Q: The target is a HicB family antitoxin from a type II toxin-antitoxin system of Enterobacteriaceae: MKHLKYKGYLGTVEPDFENNILHGNLAFIRDLVTFEAETLADLEREFKTSVDLYLQSCVEDGKEPDAPFKGVFNVRLDPELGTGKRSH

The starting binder is an antibody Fv, with its heavy chain (HC) and light chain (LC) each numbered sequentially: VH: QVQLVQSGAEVKKPGASVKVSCKASGYTFIAYSLNWMRQAPGQGLEWMGWIQVHNGKPTYADKFQGRVTFTLDTSISTAYMELSRLRSDDTAVYYCARPRGPYGRGEASDIWGQGTLVTVSS VL: DVVMTQSPLSLPVTLGQPASISCRSSQSLLDSNGNTFLHWYLQKPGQSPQLLIYEVSNRASGVPDRFSGSGSGTDFTLKISRVEAEDVGVYYCMQSTYSPSTFGQGTKLEIK

Predicted starting complex, target first:
């Protein structure tokens, strides 16, 4: 199944037939960030929102965000994907 | 310090409504969901539902559908649970709880409010 | 709804001895992403529940290493290697893989 993609994060997409919803989580990171919605369009929106809120909470908590490829590749000393920019 | 502080104990008559508040502090309120649980005296825990704070979308356990309402006032980082048409078997301690991750129906709740005793008696 | 069944419901233990609590679900808690959202809580007398173990086997912050969780699928176990006086209370397993989230009945641990 293809992943949702946003700001370097990947999101899974899974149906839950018992509860008649779609759900997913951010893939290939240790932190658990989940999202759910009743339609594919809403799920994509919830995925993007969950990434933005995850990154915001990391900044406010003084925590380095997990990145999906950090630690599994020979990346440069300053990998853009895993550092997340603090913007104002 | 991350915490959830709930409103005080209430005594209600059957047929009334109760509204319990849950004020969050020390974290980004809109980044997390909130769960609501209750516990009747001498009994186990029961999940009532949860609310996604960023979009205000509640999910209620079927048992409470039609009697419970979850609402928010994000300007004061506060969640509310209102239970209507109270019966004597609604007597319980009501808890709000935040999951350990920034969002997630599946996440365990690591921050709990102190609980709010609601007593329903004639 | 997923039914969570705990055993035993009452657990008298001699101080310093091991304890074990079983939790069984009516269906597998392994989701299609490989997550198992099975958690353990302790409610000490007069207190709110506190998280002990999340996702089967991960100790929450500040939880002593004498607590351990294990299991998969439908069968899960909480173990205390040496019971201390502060461990008294009611232990709950809880699943959140499926909505509605559901708790076991609780296991009351007492020092005998």
């Amino acid at each position: 199944m293809k992943h949702l993609k946003y700001k370097g994060y990947l999101g899974t997409v899974e149906p839950d037939f018992e509860n008649n919803i779609l759900h997913g989580n951010l893939a290939f990171i240790r932190d658990l960030v989940t999202f759910e919605a009743e339609t594919l369009a809403d799920l994509e929106r919830e995925f993007k929102t969950s990434v933005d809120l995850y990154l915001q909470s990391c900044v406010e908590d003084g925590k380095e965000p997990d990145a999906p490829f950090k630690g599994v590749f020979n990346v440069r000393l300053d990998p853009e994907l895993g550092t997340g920019k603090r913007s104002h | 310090q991350v915490q959830l502080v709930q409103s005080g104990a209430e005594v209600k008559k059957p047929g009334a409504s109760v509204k319990v508040s849950c004020k969050a502090s020390g974290y980004t309120f809109i980044a997390y969901s909130l769960n609501w649980m209750r516990q009747a005296p001498g009994q186990g825990l029961e999940w009532m539902g949860w609310i996604q704070v960023h979009n205000g979308k509640p999910t209620y356990a079927d048992k409470f559908q039609g009697r419970v309402t979850f609402t928010l006032d994000t300007s004061i980082s506060t969640a509310y649970m209102e239970l209507s048409r109270l019966r004597s078997d609604d007597t319980a301690v009501y808890y709000c709880a935040r999951p350990r991750g920034p969002y997630g129906r599946g996440e365990a709740s690591d921050i709990w409010g102190q609980g709010t005793l609601v007593t329903v008696s004639s | 709804d997923v039914v969570m069944t705990q055993s035993p419901l009452s657990l008298p233990v001699t101080l310093g001895q091991p304890a074990s609590i079983s939790c069984r679900s009516s269906q597998s808690l392994l989701d299609s992403n490989g997550n198992t959202f099975l958690h353990w809580y302790l409610q000490k007398p007069g207190q709110s529940p506190q998280l002990l173990i999340y996702e089967v086997s991960n100790r929450a912050s500040g939880v002593p290493d004498r607590f351990s969780g294990s299991g998969s699928g439908t069968d899960f176990t909480l173990k205390i290697s040496r019971v201390e006086a502060e461990d008294v209370g009611v232990y709950y397993c809880m699943q959140s893989t499926y909505s509605p989230s559901t708790f076991g009945q609780g296991t009351k641990l007492e020092i005998k």

A: All the structures and outcomes here are computational predictions, judged at the binding interface rather than measured.

Q: What does HC Y32H do in CDR-H1?

A: Predicted binding is about the same, so the baseline stays. Tyrosine only grazes target D61, and histidine only grazes target S57 and D61. The pose shifts, adding a backbone hydrogen bond from HC T28 to target E60 but costing CDR-H2 contacts with target E36, E38 and E46.

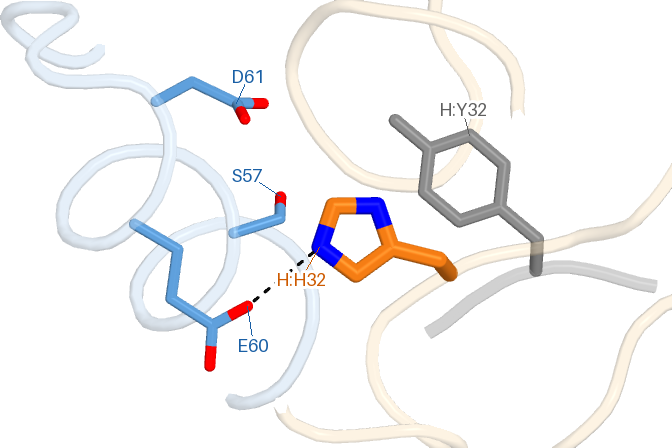
HC Y32H, with the old side chain in gray, the new one in orange, and target S57, E60 and D61 in blue. Each close-up shows one of several predicted models, with close polar atoms joined by dashes; the description keeps to bonds found in a majority of the models.

Q: What about HC G101R, in CDR-H3?

A: It is a poorer predicted binder. Glycine lightly brushes target L32, whereas the arginine design has no reliable pose. The loop may lack room for a large side chain here.

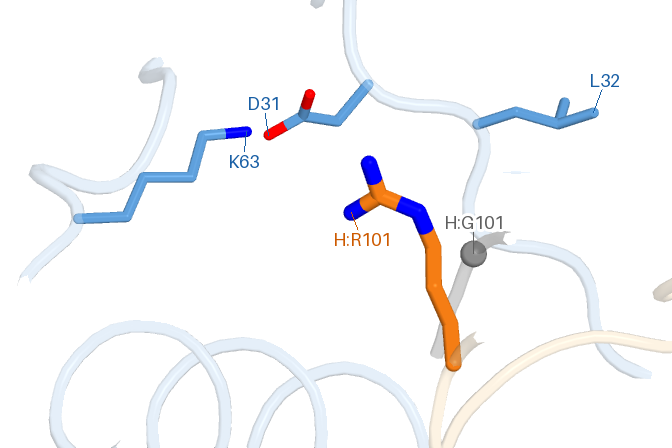
HC G101R with target D31, L32 and K63.

Q: And HC E107H, further along that loop?

A: This design underperforms in silico. Glutamate rests against target L32, but with histidine the complex cannot be placed with confidence, so the contacts offer no explanation.

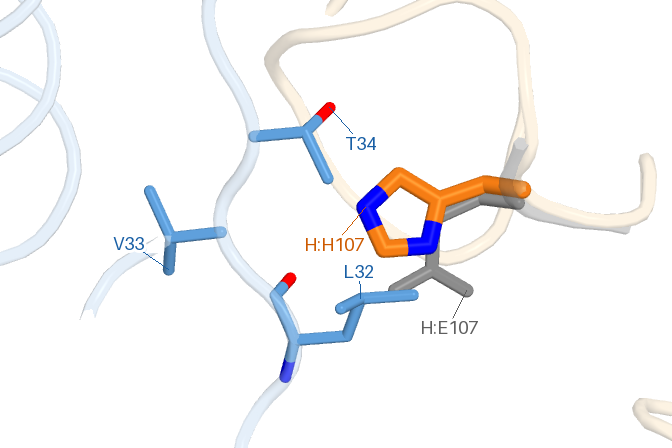
HC E107H laid onto the baseline's pose, with target L32, V33 and T34.

Q: How does HC H54R/LC Q27T fare, in CDR-H2 and CDR-L1?

A: It is expected to be a weaker binder. HC H54 hydrogen-bonds to target E46 and lies against target T49 and L53, while LC Q27 hardly reaches target E18. The new pose is uncertain. Losing the histidine seems the likelier cause, but neither edit is isolated.

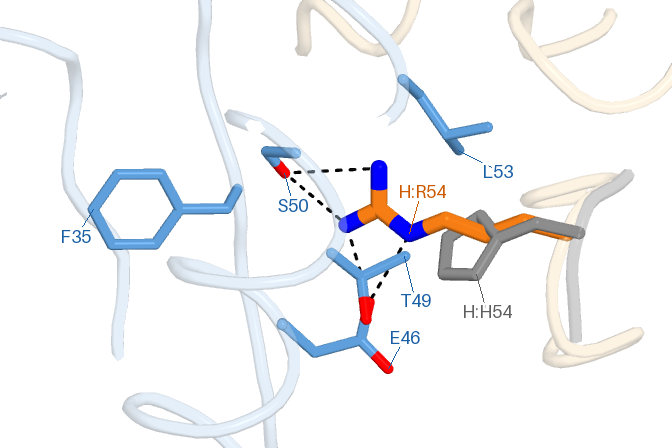
HC H54R with target E46, T49 and L53.

Q: What happens with HC Y103M, in CDR-H3?

A: It outperforms the starting design in silico and becomes the baseline. Tyrosine contacts target T34, on a strand. Methionine keeps that contact and also reaches target S50, on a helix, so its flexible, nonpolar chain may fit better between the two.

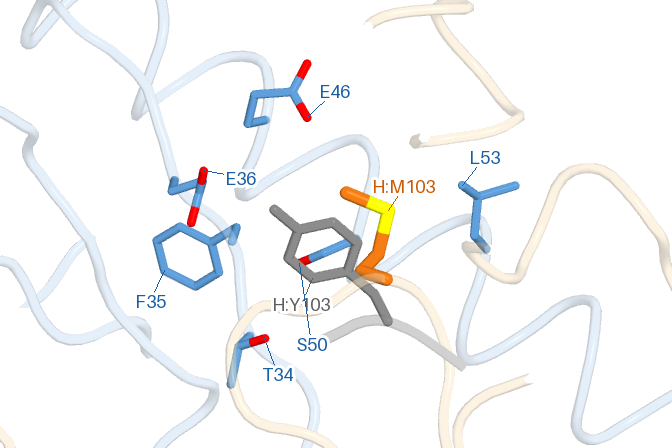
HC Y103M with target T34, F35, S50 and L53.

Q: On that baseline, what does HC Y32R do?

A: The result is a poorer predicted binder. Where tyrosine skims target D61, arginine forms a salt bridge with it and leans on target S57. However, the pose shifts, and CDR-H2 loses its packing against target E36 and T49 and its salt bridge to target E38. Those losses probably outweigh the new charge pair.

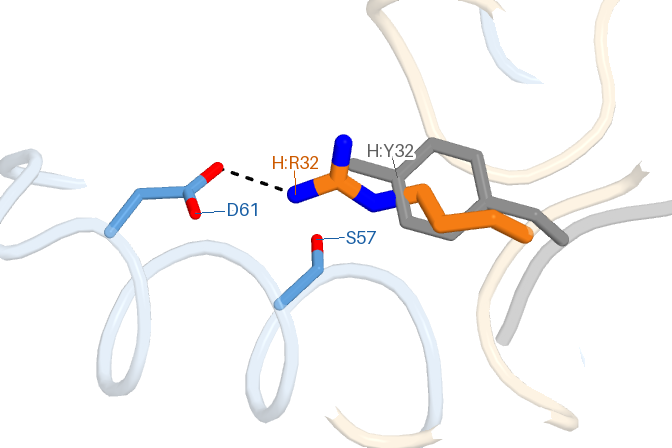
HC Y32R with target S57 and D61.

Q: What about HC E107T?

A: This is expected to be a stronger binder, and the edit is kept. Both side chains sit against target L32. Elsewhere, LC Q27 and Y98 gain contacts with target E18, while HC R105 leaves target H23. A small, uncharged residue may suit the leucine and this acidic target better than glutamate or the bulkier histidine.

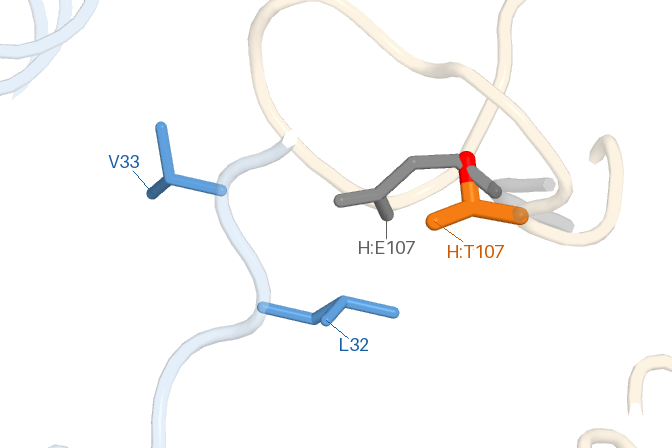
HC E107T with target L32 and V33.

Q: And HC R105N, also in CDR-H3?

A: In silico, it underperforms. Arginine forms salt bridges with target D16 and E36 and lies along the latter. Asparagine retains only the backbone hydrogen bond to target T34, and is probably too short to replace the side-chain contacts.

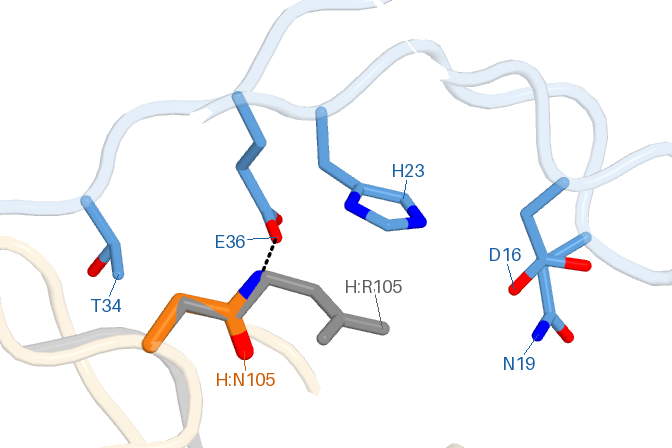
HC R105N with target D16, T34 and E36.

Q: How does HC P102V/LC S99L do, in CDR-H3 and CDR-L3?

A: It is a better predicted binder, and both edits carry forward. Proline contacts target V33. Valine adds packing against target L53 and Y54, plus backbone-to-backbone hydrogen bonds with target L32 and T34, plausibly helped by the amide hydrogen that proline lacks. HC M103 also gains target F35, T49 and L53, though some LC contacts with target E18 go. LC L99 keeps serine's backbone bond to target N19. The contacts point toward valine, but this design cannot separate the edits.

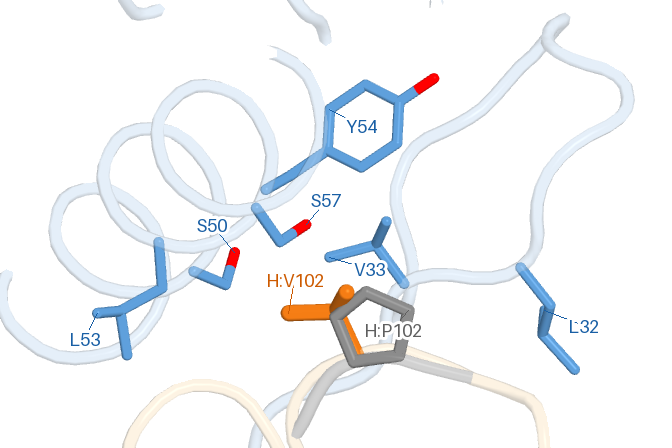
HC P102V with target L32, V33, L53 and Y54.

Q: What does HC G104K do nearby?

A: It is expected to bind more weakly. Either residue makes a backbone hydrogen bond to target T34, and lysine finds no salt bridge despite the acidic surroundings. CDR-L1 loses contacts with target T12 and E14, suggesting that making room for the side chain disturbs the wider fit.

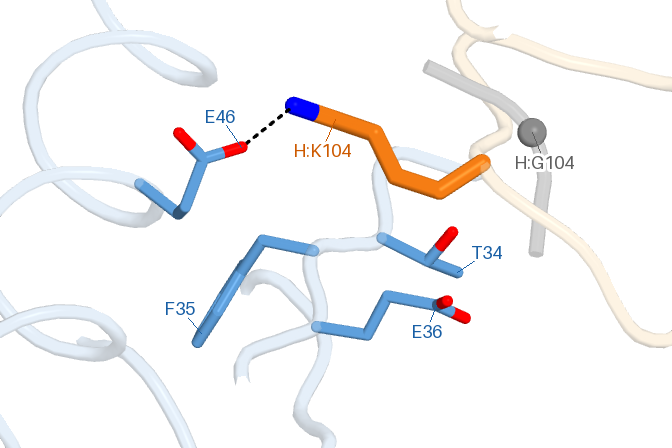
HC G104K with target T34, E36 and E46.

Q: And HC V102N?

A: That gives a poorer predicted binder. Asparagine still touches target V33, but loses valine's packing against target L53 and Y54 and its backbone bonds to target L32 and T34. Asparagine has a backbone amide hydrogen too, so the pairing seems also to need a nonpolar side chain seated in this hydrophobic patch.

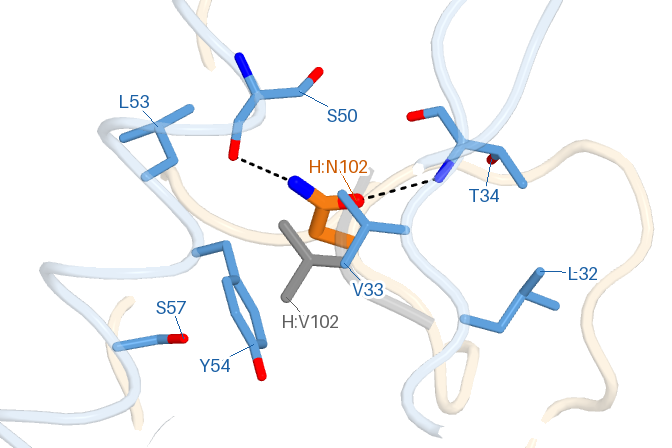
HC V102N with target L32, V33, T34, L53 and Y54.

Q: In CDR-H1, what about HC T28Q?

A: It underperforms the baseline in silico. Threonine sits against target S57 and E60 and hydrogen-bonds to the latter. Glutamine still touches target E60 but bonds to target Q56 instead, and HC I30 comes off target L53. The shorter side chain may let the loop lie closer to the helix.

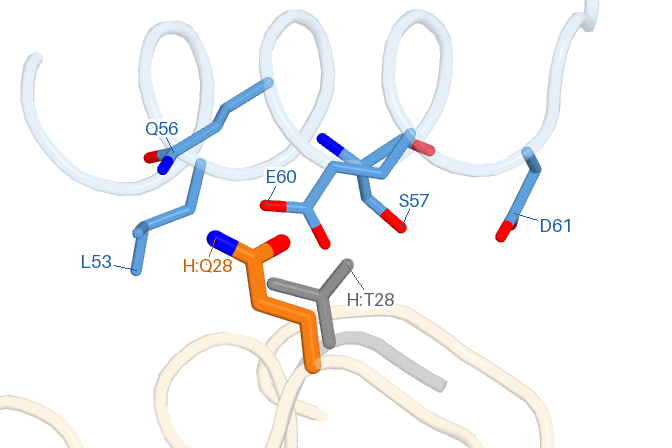
HC T28Q with target Q56, S57 and E60.

Q: How does HC Q52R fare, in CDR-H2?

A: A weaker binder is expected. Glutamine scarcely meets target E36 and E46, whereas arginine presses against target E36 and forms a salt bridge. HC M103 loses its contact with target T49, but the contacts do not clearly explain the decline.

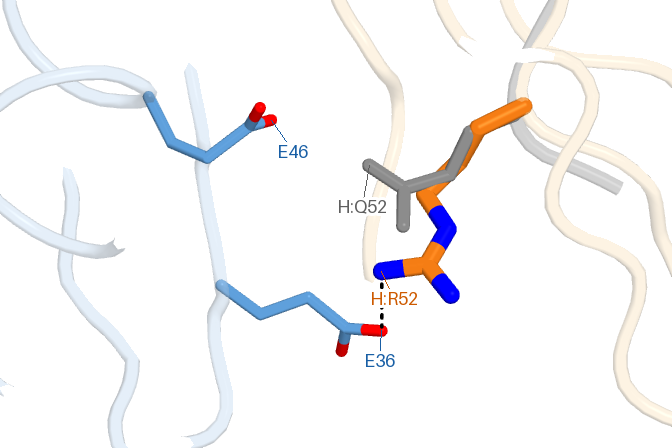
HC Q52R with target E36 and E46.

Q: What happens with HC R105Y?

A: It outperforms in silico and becomes the baseline. Tyrosine gives up the salt bridges to target D16 and E36, yet still lies against target E36 and keeps the backbone bond to target T34. HC T28, A31 and R100 gain packing with target Q56, L53 and L32, respectively, while LC S32 leaves target E14. Set beside asparagine, this suggests that covering the strand may matter more than pairing charges.

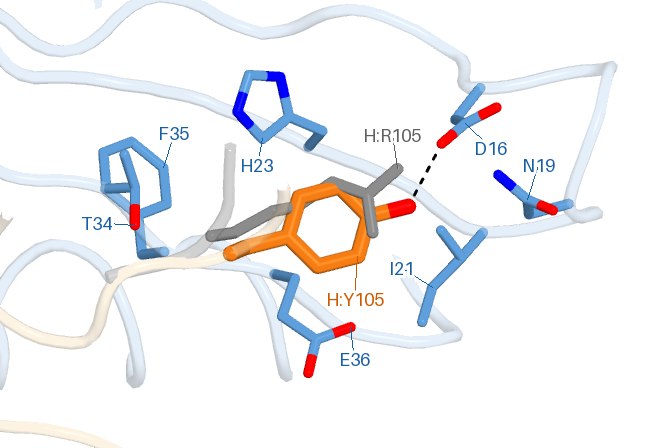
HC R105Y with target D16, T34 and E36.

Q: And HC Y105G/LC N33K?

A: The design performs about equally in silico, and neither edit is kept. Glycine loses tyrosine's contact with target E36 and its bond to target T34. In CDR-L1, lysine stays against target E14 and trades asparagine's hydrogen bond to the backbone of target P15 for one to target H23. HC M103 also regains target T49. Gains may offset losses, but each edit's own effect is unknown.

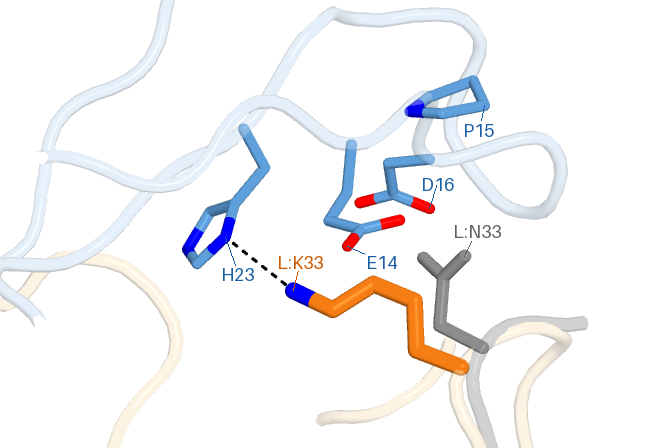
LC N33K with target E14, P15 and H23.

Q: What does HC G101I/HC Y105R do?

A: It is a far poorer predicted binder. Isoleucine presses against target L32 and V33, where glycine makes little contact, and arginine restores the salt bridges to target D16 and E36. But the pose shifts, HC position 105 loses its backbone bond to target T34, and HC T28 loses its packing along the helix. Undoing the tyrosine probably explains part of the drop, and bulk at HC position 101 may add to it, as HC G101R also suggests.

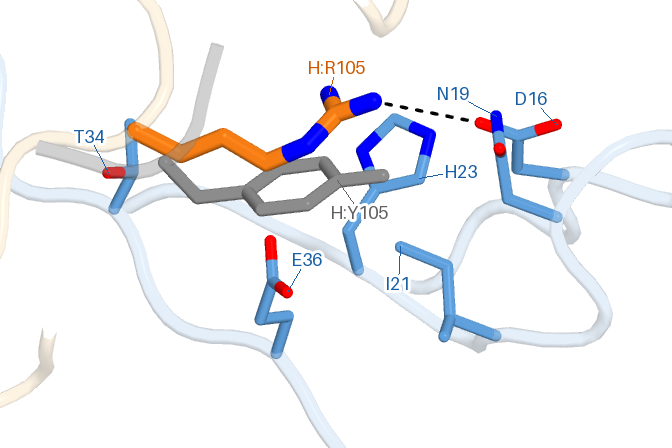
HC Y105R with target D16, T34 and E36.

Q: What about HC R100N, in CDR-H3?

A: It underperforms by a wide margin in silico. Arginine rests on target L32, which asparagine hardly reaches. The pose shifts, parting HC M103 from target L53 and HC Y105 from target E36, and bringing LC D31 near the like-charged target E14. The long arginine may brace the loop in position.

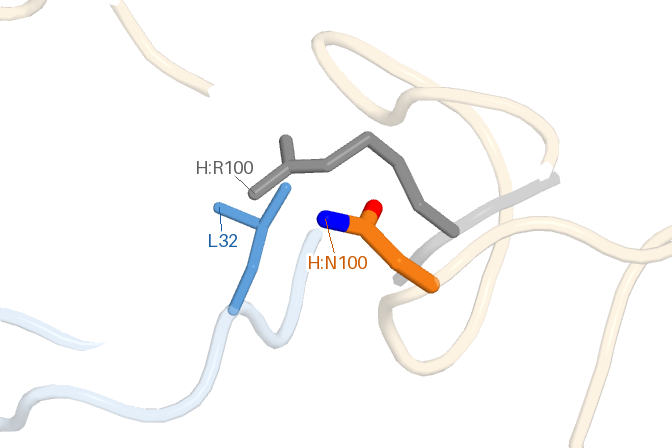
HC R100N with target L32.

Q: Which design is best overall?

A: The one carrying HC P102V/Y103M/R105Y/E107T and LC S99L is expected to be a far stronger binder than the start, and its interface is predicted with confidence. Its sequence is: VH: QVQLVQSGAEVKKPGASVKVSCKASGYTFIAYSLNWMRQAPGQGLEWMGWIQVHNGKPTYADKFQGRVTFTLDTSISTAYMELSRLRSDDTAVYYCARPRGVMGYGTASDIWGQGTLVTVSS VL: DVVMTQSPLSLPVTLGQPASISCRSSQSLLDSNGNTFLHWYLQKPGQSPQLLIYEVSNRASGVPDRFSGSGSGTDFTLKISRVEAEDVGVYYCMQSTYLPSTFGQGTKLEIK

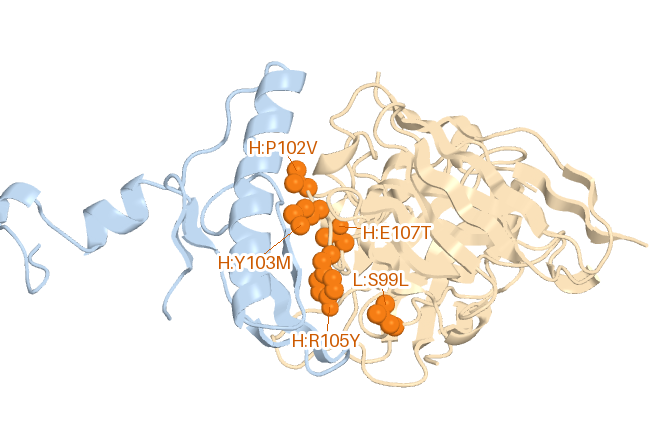
The final complex, with the target in pale blue, the binder in pale orange, and side chains that differ from the start as orange spheres.

Q: What does this target want from a binder?

A: The predictions favor a CDR-H3 that hydrogen-bonds through its backbone to target L32 and T34 while covering the nonpolar patch of target V33, L53 and Y54. On the HC, that means a compact hydrophobic residue at 102, a flexible one at 103, and glycines at 101 and 104. Target L32 is best met by the long HC R100 and the small, neutral HC T107. HC Y105 covers target E36, although glycine is tolerated there alongside LC N33K.

Around that core, they favor keeping the short, polar HC T28 by target E60, the nonpolar HC I30 and A31 on target L53, and HC H54 bonded to target E46. HC W50 and K57 meet target E36 and E38, while CDR-L1 and CDR-L3 supply packing and hydrogen bonds around target E14, E18 and N19.

The predictions disfavor bulk at those HC glycines, asparagine at HC 100, 102 or 105, and adding positive charge simply because the target is acidic. Even where a new arginine forms a salt bridge, packing is lost elsewhere and predicted binding is weaker.